Target, a DUF2802 domain-containing protein from Mycobacteriaceae: MDRKTRTDNADAERELANMADGVILTRALAGVAEVQVWKLETLSAAGDDIDDHERVEASAELTMSLCTYSKQVKQMVDSGQSLADIAHLTGLEVDELRLAVSYAP

Starting design, an 85-residue minibinder: SLTPAEEEVRAQNRYIARRLKKLIDDFDPVLKDEDDKRELKRDMDNLDVDDSKAFLDLFMKTRYGVMKSRGELDPNYDVFDYLKR

Predicted complex (target, then binder):
Amino acid sequence: MDRKTRTDNADAERELANMADGVILTRALAGVAEVQVWKLETLSAAGDDIDDHERVEASAELTMSLCTYSKQVKQMVDSGQSLADIAHLTGLEVDELRLAVSYAP
Amino acid sequence: SLTPAEEEVRAQNRYIARRLKKLIDDFDPVLKDEDDKRELKRDMDNLDVDDSKAFLDLFMKTRYGVMKSRGELDPNYDVFDYLKR
């Protein structure tokens, strides 16, 4: 039995799991940023005096978070994973993952 | 015992959990449905910090509740629309 081949397979499986966790966590962080933007929009619509810098910063954070998430998904695709494989590993929808790849820089 | 990578995931999950709890506790204008708010608080209290998918599921449920409260349950909504603005 080839010990190096068995070790390489375990390393590959661990690396794949780490990439999937990265996609999961970056998506969650992008979602937190998204809800913050919605919070500020809701408060502004209700008449609260929201600082323009706060709104701009929240939008910029959302943009950066979406780019980070998109890069993580693209990294899994570049490693040879299909969108269906990624959806299975992460619990995300294939349609969203496809859009993330299209926006990856 | 946890590896360094597992410790990092747990730390990120705790950070996300704190952010989600703050949204649930302090964001009345967004989460209008008190049953939804109560359910999300229960889910947060029962969250398994070792389960990254559970964090994503809780976040996605929170996000849905926010969209519902805004009256913006749009099946065509695409979060990447923010990149087009």
């Amino acid at each position: 039995m080839d010990r190096k081949t068995r070790t390489d397979n375990a390393d590959a499986e661990r690396e794949l799991a780490n990439m999937a966790d990265g996609v999961i966590l970056t998506r969650a962080l992008a979602g937190v940023a998204e809800v913050q933007v919605w919070k500020l929009e809701t408060l502004s619509a209700a008449g609260d005096d929201i600082d323009d810098h706060e709104r701009v910063e929240a939008s910029a954070e959302l943009t950066m978070s979406l780019c980070t998430y998109s890069k993580q998904v693209k990294q899994m695709v570049d490693s040879g994973q299909s969108l269906a494989d990624i959806a299975h590993l992460t619990g995300l929808e294939v349609d969203e993952l496809r859009l993330a790849v299209s926006y990856a820089p | 015992s946890l590896t360094p990578a597992e410790e990092e995931v747990r730390a990120q999950n705790r950070y996300i959990a704190r952010r989600l709890k703050k949204l649930i506790d302090d964001f009345d204008p967004v989460l209008k449905d008190e049953d939804d708010k109560r359910e999300l608080k229960r889910d947060m209290d029962n969250l398994d910090v070792d389960d990254s998918k559970a964090f994503l599921d809780l976040f996605m449920k929170t996000r849905y509740g926010v969209m519902k409260s805004r009256g913006e349950l749009d099946p065509n909504y695409d979060v990447f629309d923010y990149l087009k603005r």

The site is almost entirely helical. Target residues I24, L25, A28, L29, V32, V35 and W38 form a nonpolar stretch with charged residues alongside, while target L66, Y69, L99 and Y103 offer another hydrophobic patch. None of these binders has been made or assayed, so all structures and outcomes are computed. Each trial is compared with the reference, the best design so far.

## Trial 1: R19V

What does R19V do in binder helix 1?

Prediction: It is computed to be unfavorable. The arginine lies against target V32, which the shorter valine may fail to reach. The variant cannot be placed reliably, so its contacts are unknown.

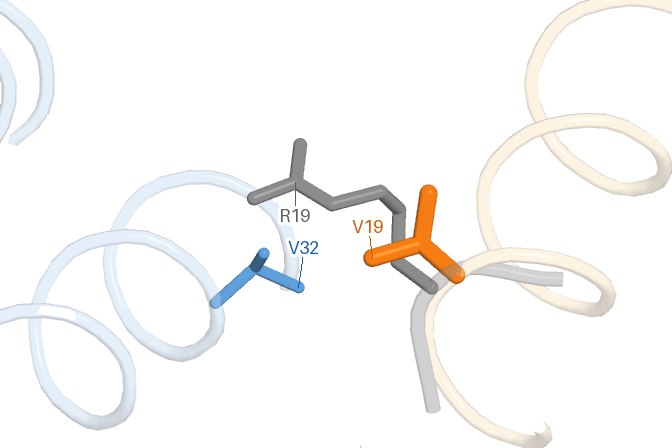
R19V beside target V32, with the old side chain gray, the new one orange and the target blue. The close-ups each come from a single predicted structure, whose polar contacts are dashed; the discussion ignores those that don't recur across predictions.

## Trial 2: F59V

How does F59V fare in binder helix 3?

Prediction: The variant is predicted to bind far more tightly and becomes the reference. Phenylalanine touches target G31, whereas valine also meets A28 and V32. Binder F55 and L56 gain target A28, although binder Y15 loses target L29. The smaller side chain probably lets the helices nest better.

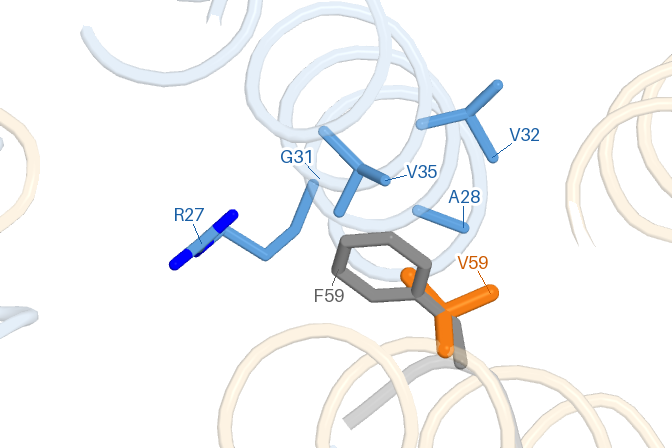
F59V with target A28, G31 and V32.

## Trial 3: S52A

What follows from S52A in binder helix 3?

Prediction: It is predicted to impair binding severely. Serine rests against target I24, and the alanine variant yields no dependable model of the complex. Alanine lacks only the hydroxyl, which suggests that this group matters.

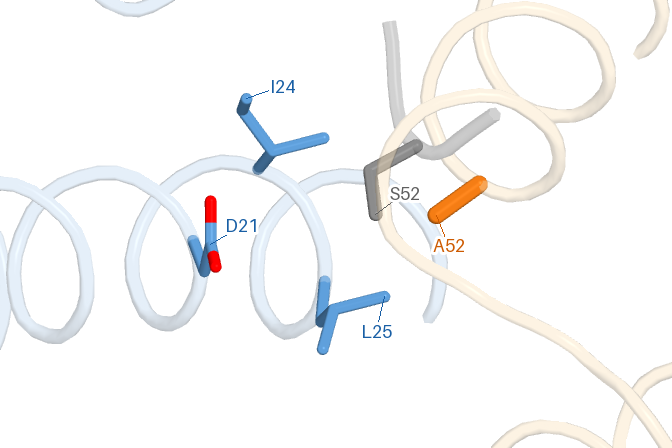
S52A with target D21, I24 and L25.

## Trial 4: R70E

How does the charge reversal R70E in binder helix 3 affect binding?

Prediction: This design is predicted to bind more weakly. Arginine forms a salt bridge with target E41 and hydrogen bonds to T42 and the W38 backbone. Glutamate still touches W38 and T42 but loses these polar links, and E41 may repel it.

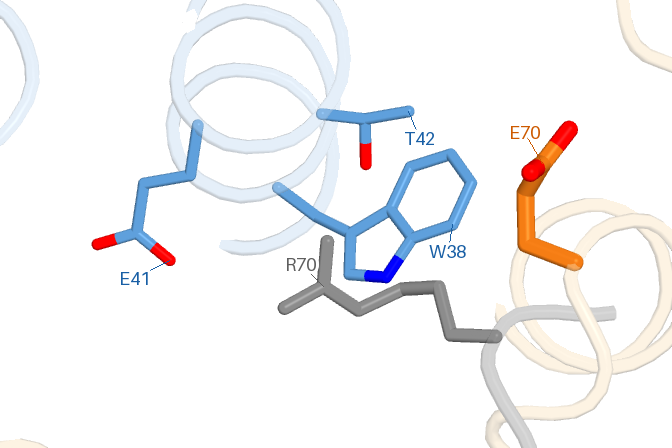
R70E with target W38, E41 and T42.

## Trial 5: S52I

What does S52I do in binder helix 3?

Prediction: It is computed to be strongly unfavorable. No trustworthy arrangement emerges to show what replaces serine's contact with target I24. With both smaller and larger nonpolar residues faring badly, the position seems to need a compact polar side chain.

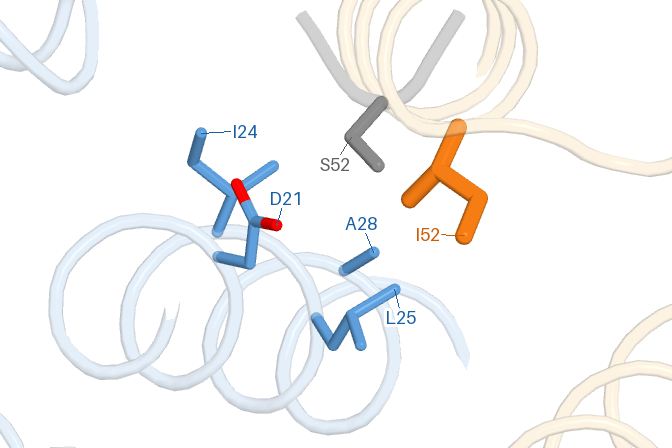
S52I with target D21, I24, L25 and A28.

## Trial 6: V9L

What is the effect of V9L in binder helix 1?

Prediction: V9L is predicted to improve binding and joins F59V in the reference. Valine reaches only target L25, while leucine extends to N18 and D21 as well. Binder E6 gains a hydrogen bond to target N18, and the binder S1 backbone bonds to target R14. The added reach may help seat this end of the helix.

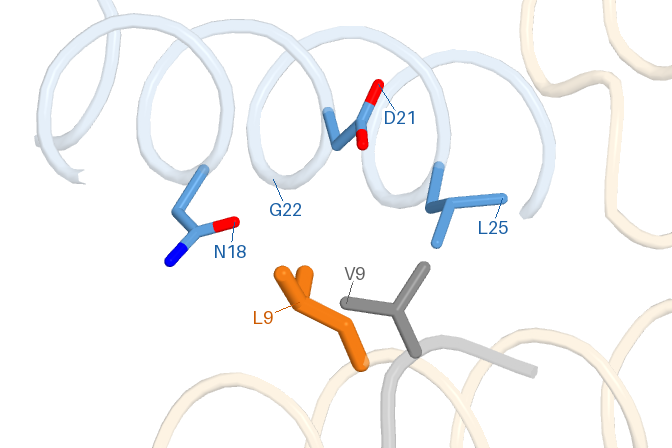
V9L with target N18, D21 and L25.

## Trial 7: Y77H

How does Y77H fare in a binder loop?

Prediction: It is computed to be about neutral, so the reference stands. Histidine keeps tyrosine's hydrogen bond to target E34, suggesting that either polar ring can serve. Nearby, binder Y82 gains target E34 and L66 as binder F80 loses L66.

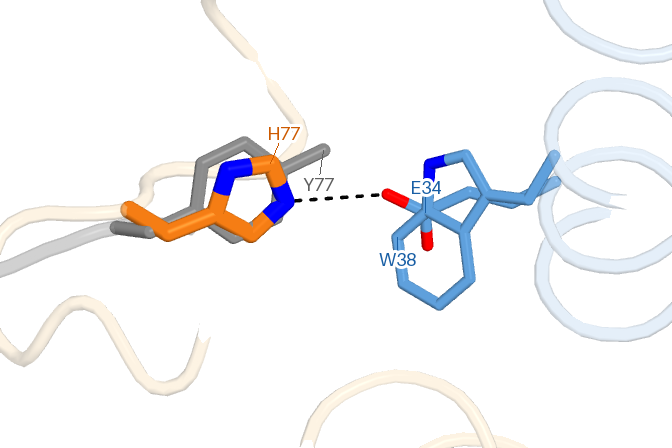
Y77H with target E34 and W38.

## Trial 8: L23Q

What happens with L23Q in binder helix 1?

Prediction: Predicted binding hardly changes, and leucine stays. Leucine contacts target V32, V35 and Q36. Glutamine retains V35 and hydrogen bonds to the V32 backbone, perhaps offsetting the lost packing.

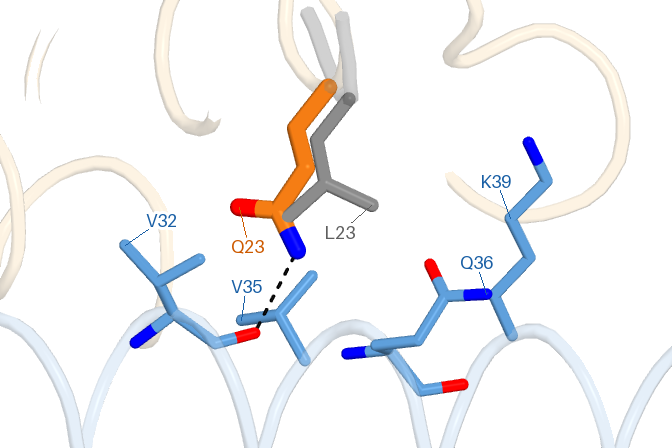
L23Q with target V32, V35 and Q36.

## Trial 9: K84Q

What does K84Q do in binder helix 4?

Prediction: The variant is predicted to bind about as tightly and is not adopted. Lysine only grazes target Y103, whereas glutamine hydrogen bonds to it. That bond may be worth little more than the bonds to water it replaces.

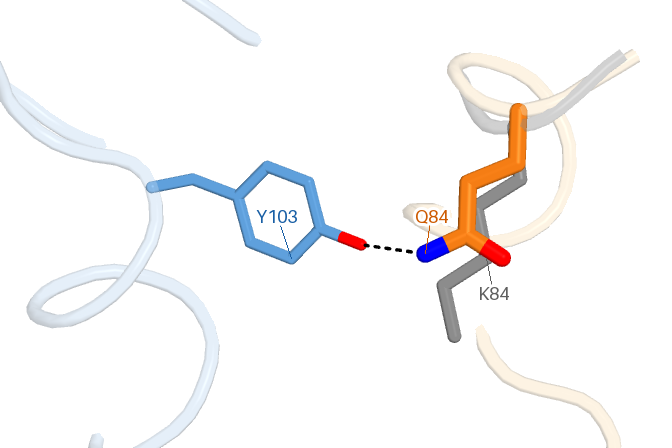
K84Q with target Y103.

## Trial 10: K53R

How does K53R in binder helix 3 affect binding?

Prediction: The computed effect is negligible, and lysine remains. Lysine touches target T90 and hydrogen bonds to the H88 backbone. Arginine keeps both, adds backbone bonds to target L89 and T90, and reaches I24. The contacts do not explain why no gain follows.

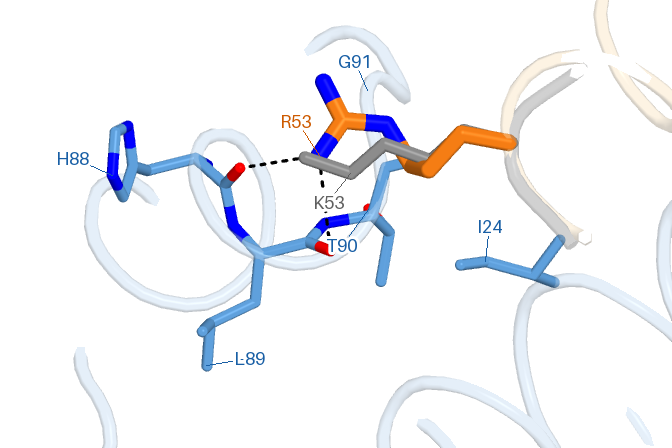
K53R with target I24, H88, L89 and T90.

## Trial 11: Q12W

What follows from Q12W in binder helix 1?

Prediction: It is predicted to leave binding much the same and is set aside. Glutamine lies against target L25, while tryptophan meets L29 instead. The large ring appears to trade one nonpolar neighbor for another.

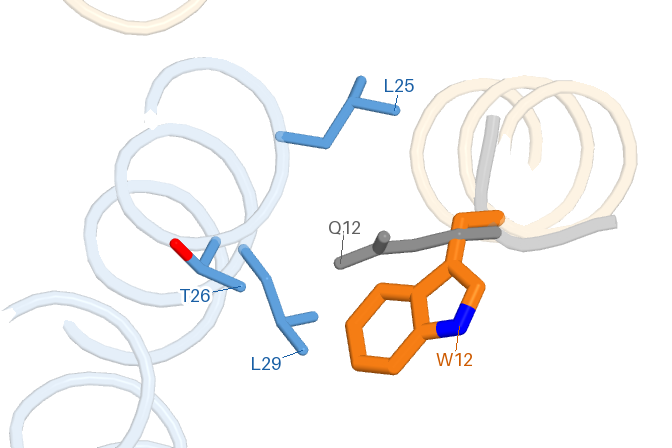
Q12W with target L25, T26 and L29.

## Trial 12: R85H

What is the effect of R85H at the binder's C-terminus?

Prediction: This substitution is computed to be roughly neutral and is not kept. In the reference, arginine only brushes target E41, and histidine finds no lasting partner. There is probably little here to lose.

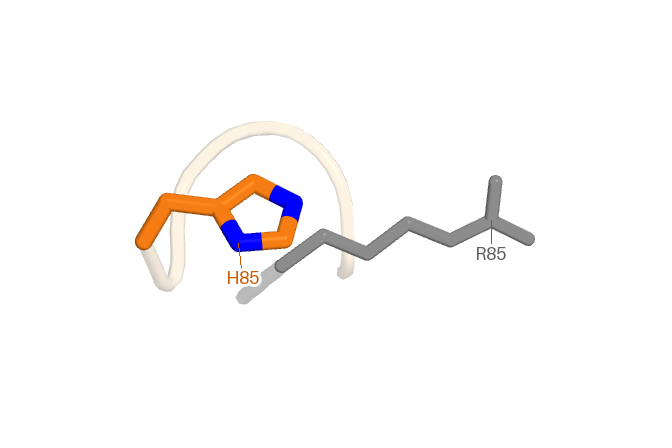
R85H, with the old binder laid onto the new pose and no target residue near enough to draw.

## Trial 13: L83F

How does L83F fare in binder helix 4?

Prediction: Binding is predicted to stay about level, so leucine is retained. Both side chains sit against target T63, L66 and Y103. The patch seems to accept either hydrophobic shape without rewarding extra bulk.

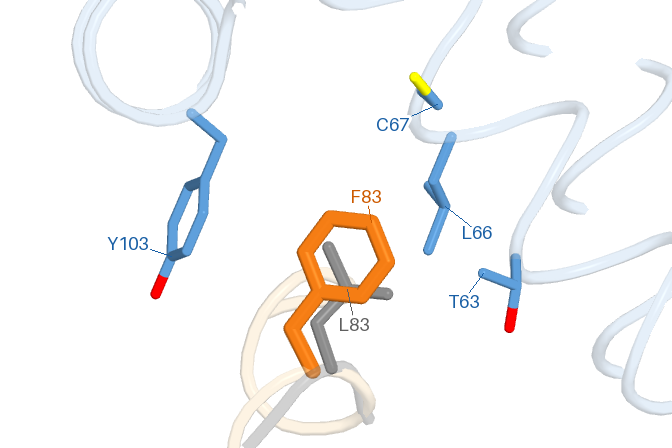
L83F with target T63, L66 and Y103.

## Trial 14: E6K

What happens with E6K in binder helix 1?

Prediction: E6K is predicted to impair binding. Glutamate makes a salt bridge with target R14 and a hydrogen bond to N18, while lysine holds no stable contact. The binder S1 backbone also loses target R14, and binder L9 loses target N18. Repulsion from R14 may loosen this end of the helix.

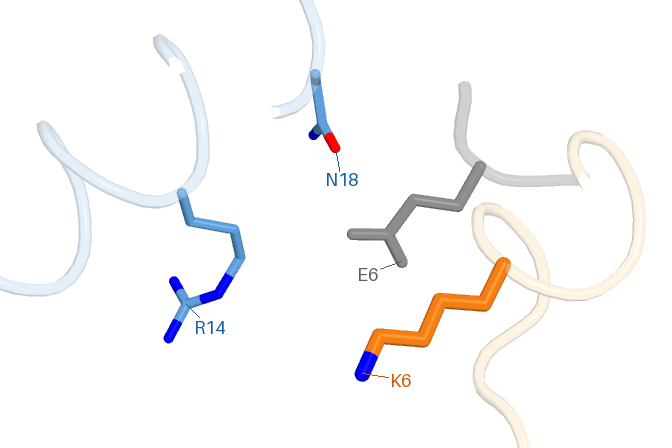
E6K with target R14 and N18.

## Trial 15: F55I

What does F55I do in binder helix 3?

Prediction: It is computed to be favorable and enters the reference. Phenylalanine presses against target L25 and A28, which isoleucine only skims. Binder R10 gains a salt bridge to target D21, and binder K53 reaches target I24 but loses its bond to the H88 backbone. Binder Y15 and L20 also lose contacts. Less bulk may let neighbors settle better, though these mixed changes leave the cause uncertain.

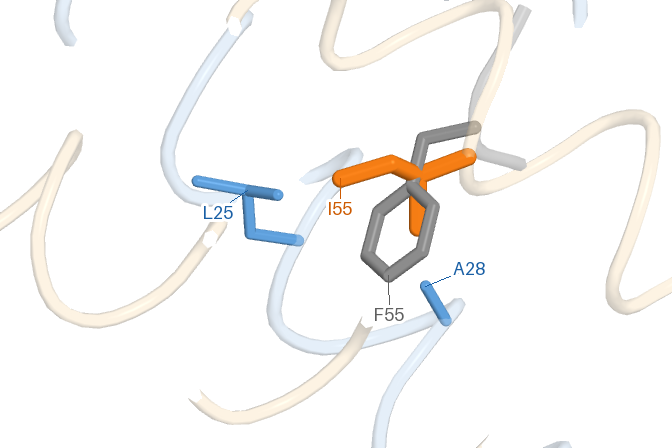
F55I with target L25 and A28.

## Trial 16: D26E

How does D26E in a binder loop affect binding?

Prediction: No appreciable change is predicted, and aspartate stays. Both acids form a salt bridge with target K39, so the charge may matter more than the length. A backbone hydrogen bond to K39 disappears, while binder F27 and R63 gain contact with target V35.

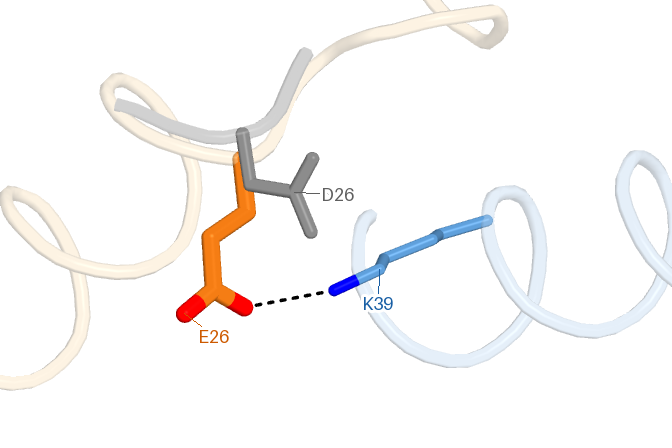
D26E with target K39.

## What the target wants

The best design, V9L+F55I+F59V, is predicted to bind far more tightly than the start, and its interface is modelled with confidence.

Its sequence: SLTPAEEELRAQNRYIARRLKKLIDDFDPVLKDEDDKRELKRDMDNLDVDDSKAILDLVMKTRYGVMKSRGELDPNYDVFDYLKR

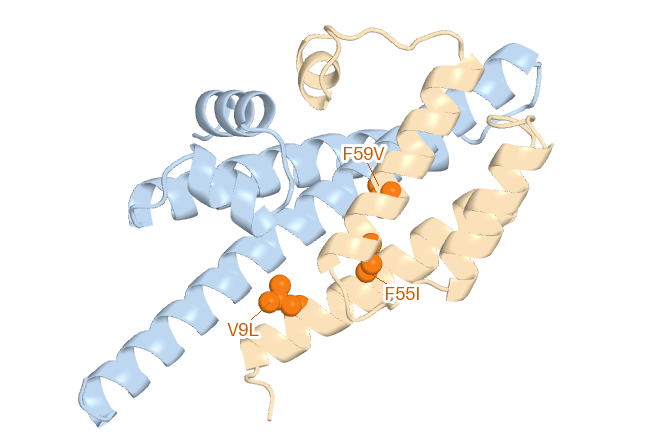
The final complex, with the target pale blue, the binder pale orange and the side chains of V9L+F55I+F59V as orange spheres.

Along the target's nonpolar stretch, the predictions favor aliphatic side chains of the right size: leucine at binder position 9, and isoleucine at 55 and valine at 59 in place of phenylalanine. Binder I16 and L56 cover the same stretch, and binder F80 covers the patch around target L66 and Y103, though none of these is varied.

Around this core, they favor an acid at binder position 6 facing target R14, and arginine at binder 70 facing target W38, E41 and T42. They also favor binder S52 and R19, which in the final model form a hydrogen bond to target D21 and a salt bridge to target E61, respectively.

Binder positions 12, 23, 26, 53, 77, 83, 84 and 85 tolerate the alternatives tried, and extra contacts alone do not ensure a predicted gain. The changes to avoid, by these predictions, are charge reversal at binder 6 or 70, valine at 19 and, above all, a nonpolar replacement for S52.